Designing a minibinder for a putative pre-16S rRNA nuclease

How can a small protein grip a surface where greasy side chains, backbone groups and charges lie side by side? This site, on a putative pre-16S rRNA nuclease from Chloroflexota, presents all three across its strands, helices and loops. A binder has to cover the nonpolar parts without leaving polar groups buried and unpaired. All structures and binding effects here are computed, and none is an experimental measurement.

The target, which may be one domain of the protein: MTPILALDVGERRIGMATCGEARSIAAPLGAMRRKGLGPDVAAVIKAAQERQAGLILVGLPLLLDGAIGAQAQRTLDFCDALRLALAEAGLPLPVETWDERFSSVEAERLMREAGRRPSRDRARLDATAAAVILQSYLDAHRGEGGLP

The 63-residue starting binder: DFSDFLPGLAGLEGAFGFSNAREYLDQLEAVYSENYDDLSPRDRRHFEILIKKAKEEVAKEAQ

Backbone model:
């Protein structure tokens, strides 16, 4: 199987995580600062090539009832731009979304978020979120041969 | 398999640096402990999920 590059696309940062060819355990890589749709997509493609990823997995932040809110729509628009850039580059790299409600997000629907800003660790928190998205995908697809 | 995990993608902030499951677990626990009081409930749950998986991986390697 191939590695996966997983993304948590935020307003300010994109958290990144990966897994090895065995697709058994997800690990955070880090985060990148958003610089605009074009540069962001280019950086994601470069990261996917450096990790030899056979799939880009993007967390989809649906509303709790499953509806597409503004954040999920922006994520889908990012995926569309990414797919177009990959096609223009001649790179047959699939891009899939993964419903974040399959992770810890559902457990927090009634909780207030107590925002904190440890400046040095914000990127690690974003990367950790991407790793949870990927781990949820791996757990759901265990033994399926790593389809795109 | 942690043999494929090499940190150091250019331009990334907050990169994790480890070469095996024990180092990964140690790093996760250190970051979690350092930030615990400032983490949202969601971020605490994210760390707990990953720490559980890392502990399972460490246990497999000890066999």

The binder lays a long N-terminal loop along the target's strands and sets two helices beside it. Each design adds substitutions to the running best, initially this starting binder, and is compared with it. Substitutions are always in the binder.

What happens with G to A at position 11, L to Y at 50 and K to E at 53? The design ranks far lower and has no reliable pose. Binder G11 only grazes target A31, but in the second helix L50 rests on target T128, A131 and V132, and K53 forms a salt bridge with target D139. Tyrosine may crowd that patch and glutamate may repel D139, though their effects cannot be separated.

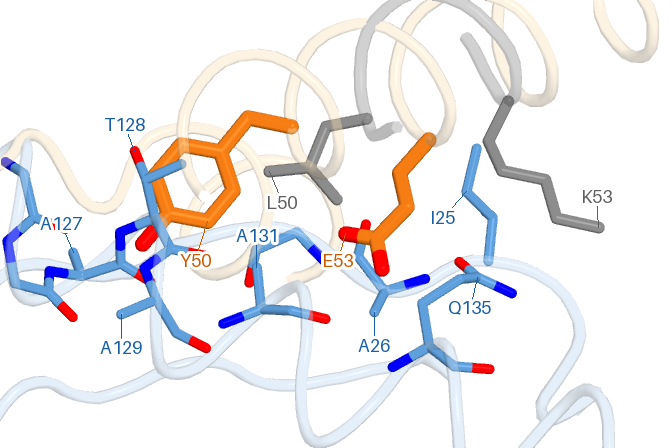
L to Y at 50 and K to E at 53, overlaid on the earlier pose near target T128, A131 and Q135, with old side chains gray, new ones orange and target residues blue. These views use one predicted model apiece and draw its polar contacts as dashes; a bond that most other predictions lack is treated as absent in the text.

How does the binder fare with D to N at position 4, A to P at 10 and H to N at 46? It ranks higher and becomes the running best. Asparagine at 4 keeps a backbone hydrogen bond to target R51 and removes a negative charge beside target E21, plausibly easing repulsion. P10 brushes target E50, while N46 keeps histidine's contact with target V132 but leaves A129. Binder D43 also gains a salt bridge to target R122. The credit belongs to the set.

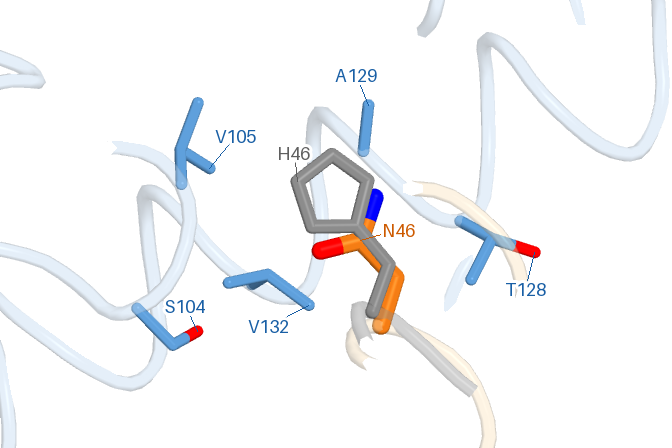
H to N at 46, near target T128, A129 and V132.

What follows from D to G at position 37, D to Y at 43 and K to S at 53? Together they are predicted to weaken binding. The backbone hydrogen bond from position 37 to target R117 disappears. Y43 still lies against target L125 but loses the salt bridge to R122, and S53 loses the one to target D139. Giving up these charge pairs is a likely cost.

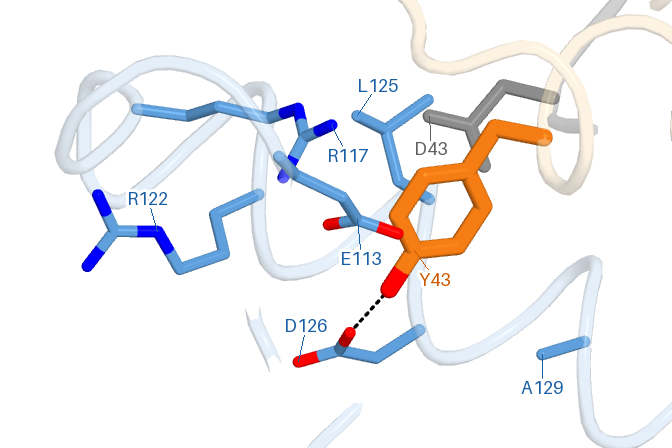
D to Y at 43, near target R122 and L125.

What about N to S at position 46 alone? This design scores below the running best. Asparagine sits against target V132, whereas serine only skims it and T128, and binder N4 loses its backbone hydrogen bond to target R51. Serine may be too short here, though size cannot be the whole story, since the larger histidine is not clearly preferable.

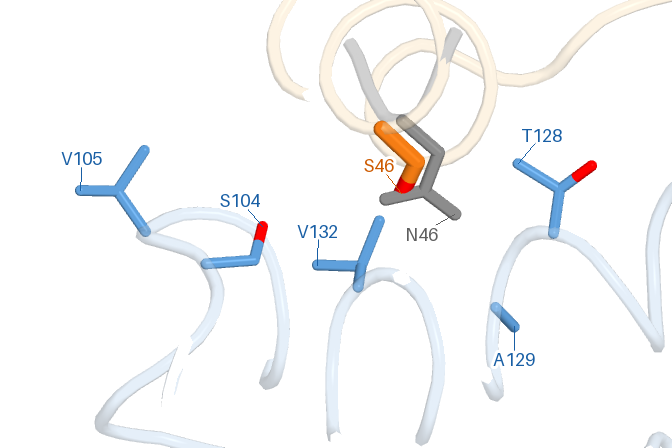
N to S at 46, near target T128 and V132.

How do G to D at position 17, D to E at 43 and N to S at 46 perform together? They are expected to reduce affinity. Position 17 has no consistent target contact either way, and E43 keeps the salt bridge to target R122 but leaves L125. S46 shows the same thin contact as before, and the bond from binder N4 to target R51 is again missing, so serine could account for the decline.

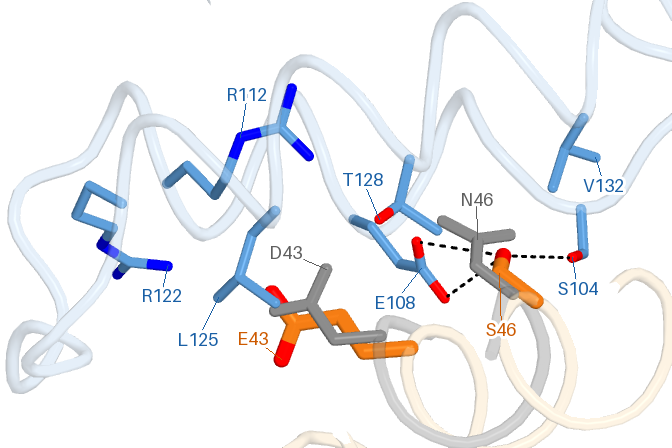
D to E at 43 and N to S at 46, near target R122, L125 and V132.

What comes of L to R at position 9, N to D at 46 and A to D at 54? The design scores far below the running best, and its placement is uncertain. Binder L9 lies against target A47, E50 and R51, N46 against V132, and A54 just reaches I25. Each substitution brings a charge toward nonpolar atoms, where shedding water is costly, so any of them could contribute.

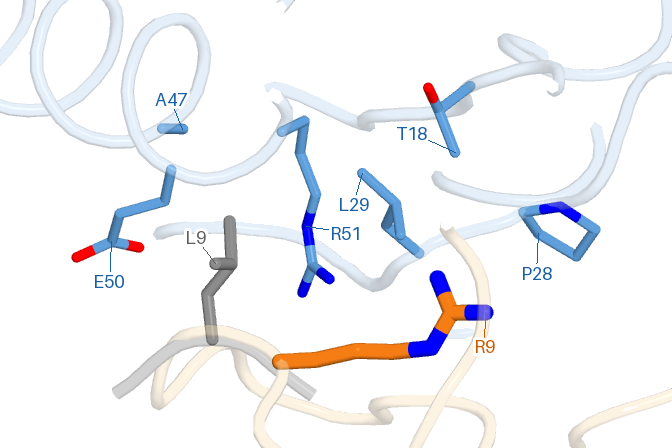
L to R at 9, near target A47, E50 and R51.

How does F to L at position 47 affect the design? It is predicted to strengthen binding and is carried forward. Phenylalanine contacts target L125 and T128, while leucine contacts only L125. Elsewhere, binder F16 gains contact with target A127 and binder N35 hydrogen-bonds to target D121, although binder E34 also nears that like charge. The smaller side chain may let neighboring parts of the binder settle more closely.

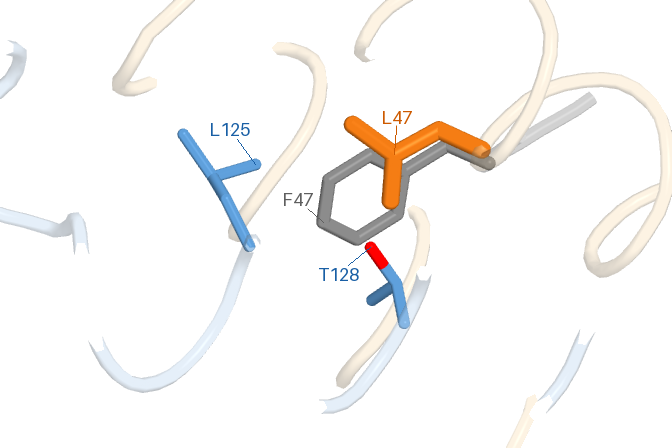
F to L at 47, beside target L125 and T128.

What is the effect of N to L at position 46, L to T at 47 and K to E at 53? The set is predicted to be very harmful, leaving no dependable pose. It alters the contact with target V132, shortens the side chain on target L125 and reverses the charge facing target D139. Both designs with E53 rank far lower, which suggests repulsion, but neither isolates it.

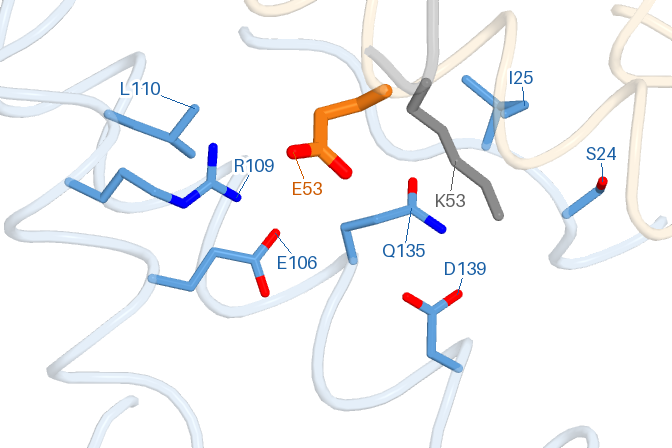
K to E at 53, with target I25, Q135 and D139.

What do F to I at position 2, F to Y at 5 and F to H at 16 do? They are expected to reduce affinity sharply, and the binder cannot be placed with confidence. In the running best, binder F2 covers target I25, F5 covers T18, C19 and A27, and F16 covers P28, R124 and A127. Tyrosine and histidine add polar atoms that may find no partners on these surfaces.

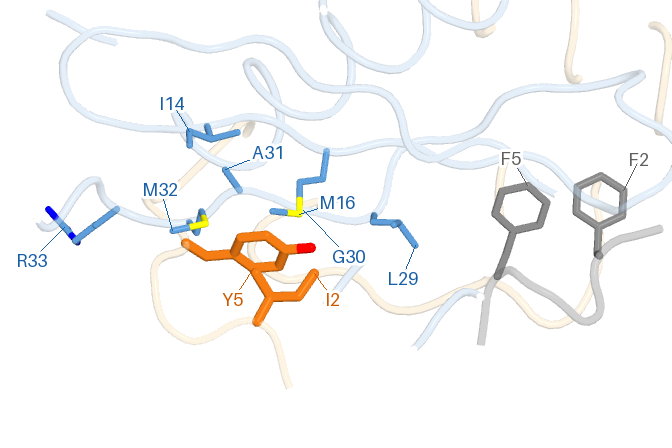
F to Y at 5 and F to I at 2, overlaid on the earlier pose, with target M16, L29 and M32 drawn.

Where do N to D at position 4, D to E at 43 and N to H at 46 leave the design? It ranks lower. H46 regains target A129, but D4 lacks the backbone hydrogen bond to target R51, and E43 makes only glancing contact with target R122 and L125. The binder's loop also loses its E13 salt bridge to target R33 and its F16 backbone bond to target L29. Two substitutions restore starting residues, which supports the asparagines without singling out either.

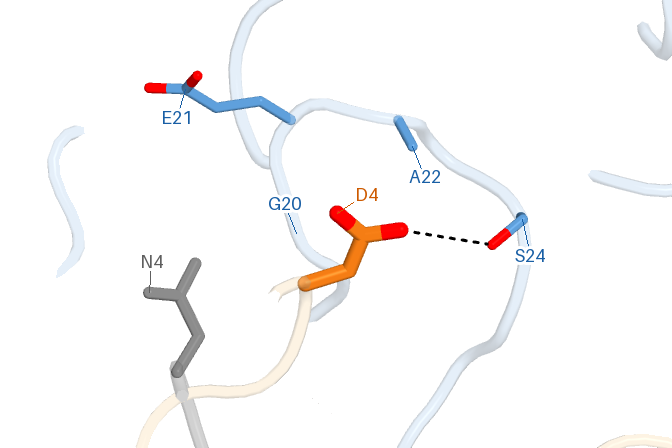
N to D at 4, near target G20 and E21, with the old binder overlaid on the new pose.

How about E to W at position 34, in the first helix? This substitution is predicted to be harmful. Glutamate sits near the like charge of target D121 but forms a salt bridge with target R124. Tryptophan gives up both and scarcely reaches target R120, while binder F16 loses target A127. The salt bridge appears to be worth more than relief from the repulsion.

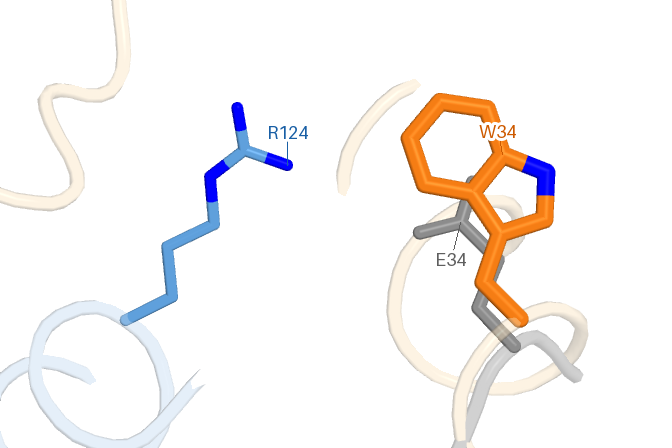
E to W at 34, near target R124.

What results from L to Y at position 9, E to D at 13 and G to A at 14? The design ranks far lower, and the binder shifts on the target. Position 9 leaves target A47, E50 and R51 for P28, R124 and T128. D13 loses glutamate's salt bridge to target R33 and backbone bond to A31, while A14 ends up by target T18, C19 and G20. The loop seems unable to accommodate this combination in its original place, and its new contacts do not compensate.

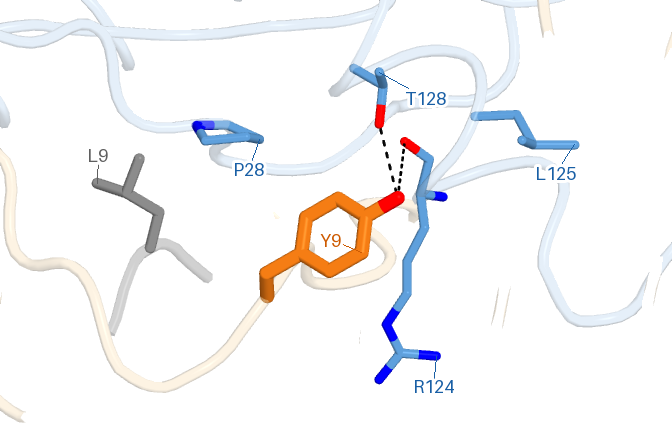
L to Y at 9, near target P28, R124 and T128, with the old binder overlaid on the new pose.

How do F to W at position 2, L to I at 28 and V to L at 31 compare? They are expected to enhance affinity, and this design becomes the running best. W2 stays on target I25, and I28 trades a faint contact with target T128 for a firmer one with P28. L31 extends valine's contact with target R124 to D121 and L125. Binder N4 also gains hydrogen bonds to target T18 and the C19 backbone. Fuller packing is a plausible reason, though no single substitution can claim it.

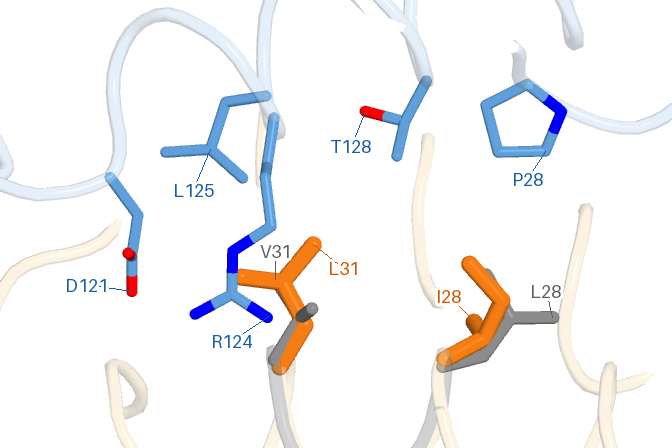
V to L at 31 and L to I at 28, near target P28, D121, R124 and L125.

What does L to T at position 31 do alone? It is predicted to weaken binding. Leucine spans target D121, R124 and L125, whereas threonine only brushes the latter two. Threonine is branched and short like the original valine, so both results fit a preference for longer nonpolar reach.

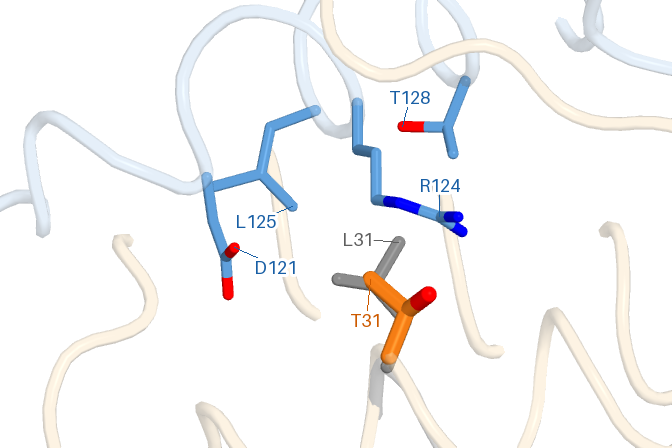
L to T at 31, near target D121, R124 and L125.

What happens with P to R at position 10, E to W at 13 and G to S at 14? The design scores far below the running best and yields no trustworthy pose. Binder P10 and G14 make little target contact but may shape the loop. Binder E13 pairs with target R13 and R33, salt bridges that tryptophan cannot form. As in the earlier design altering positions 13 and 14, their contributions remain entangled.

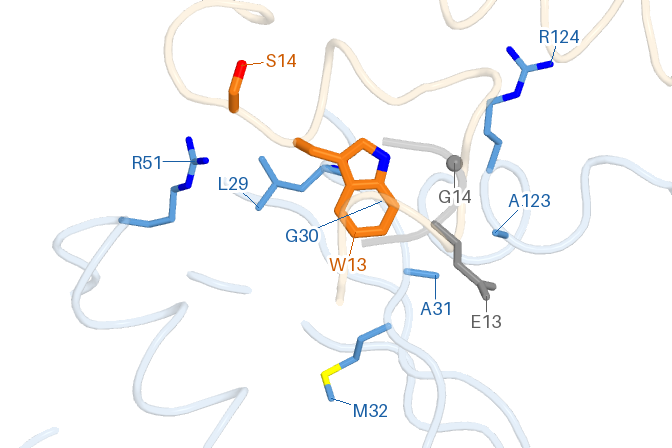
E to W at 13 and G to S at 14, overlaid on the earlier pose near target L29, G30 and A31.

How does the binder respond to W to F at position 2, N to R at 4 and L to G at 12? Binding is predicted to weaken greatly. F2 still meets target I25. R4 gains a salt bridge to target E21 but gives up hydrogen bonds to T18, C19 and R51. Glycine abandons leucine's packing along target L29 through M32, and binder L9 loses its contacts too. One new charge pair apparently cannot replace so much of the loop's grip.

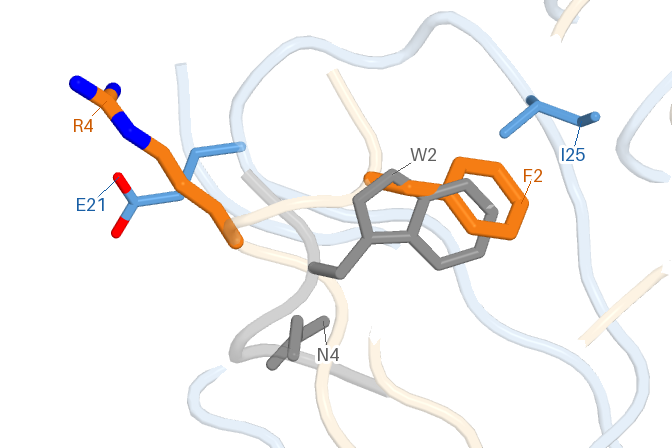
N to R at 4 and W to F at 2, near target E21 and I25, with the old binder overlaid on the new pose.

What comes of P to Y at position 41, D to Q at 43 and A to R at 54? The design ranks far lower, with no convincing placement. Binder P41 rests on target L110 and A54 lies near I25, where much larger side chains may not fit. Neutral glutamine also cannot keep the salt bridge from binder D43 to target R122. Which matters most is unresolved.

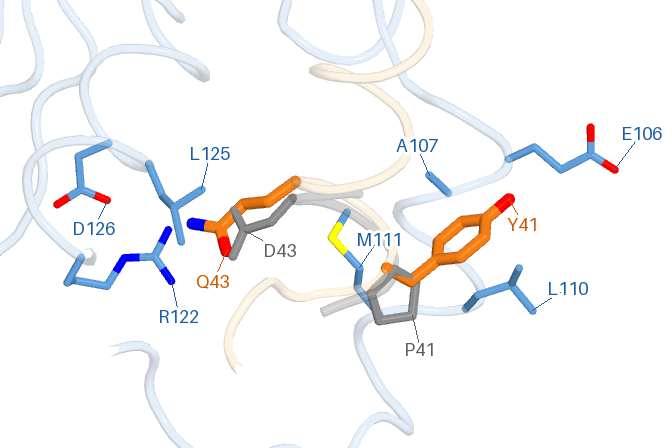
D to Q at 43 and P to Y at 41, overlaid on the earlier pose near target L110, R122 and L125.

The best design overall carries F to W at 2, D to N at 4, A to P at 10, L to I at 28, V to L at 31, H to N at 46 and F to L at 47. It ranks far higher than the start, and its interface is predicted with confidence.

Its sequence: DWSNFLPGLPGLEGAFGFSNAREYLDQIEALYSENYDDLSPRDRRNLEILIKKAKEEVAKEAQ

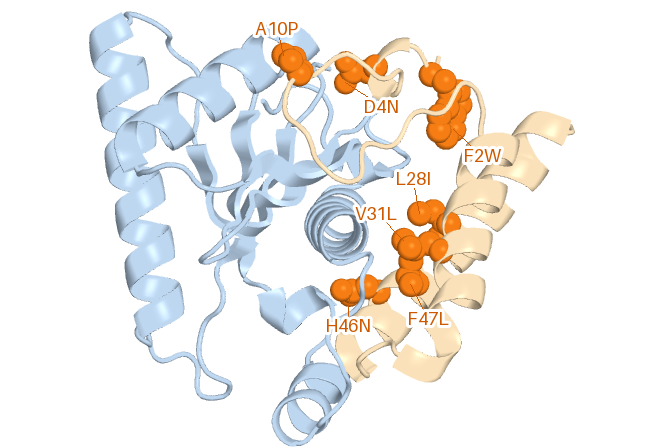
The final complex, with the target pale blue, the binder pale orange and side chains that differ from the start as orange spheres.

For this target, the predictions favor a binder loop with nonpolar side chains at 2, 5, 9, 12 and 16, covering target I25, A27, A47 and P28 through M32. They favor a neutral amide at binder position 4 and backbone hydrogen bonds from 13 and 16 to target A31 and L29. In the binder's helices, they favor leucines at 31, 47 and 50 against target L125, T128 and V132, with asparagine at 46. Around this packing, binder E13, E34, D43 and K53 pair with target R33, R124, R122 and D139, respectively.

Single substitutions give the clearest guidance, with the predictions disfavoring threonine at 31, tryptophan at 34, serine at 46 and phenylalanine at 47. More tentatively, since the evidence comes from combined substitutions, they argue against a negative charge at 53, new charges facing nonpolar patches, and replacing the loop's L12, E13 or G14.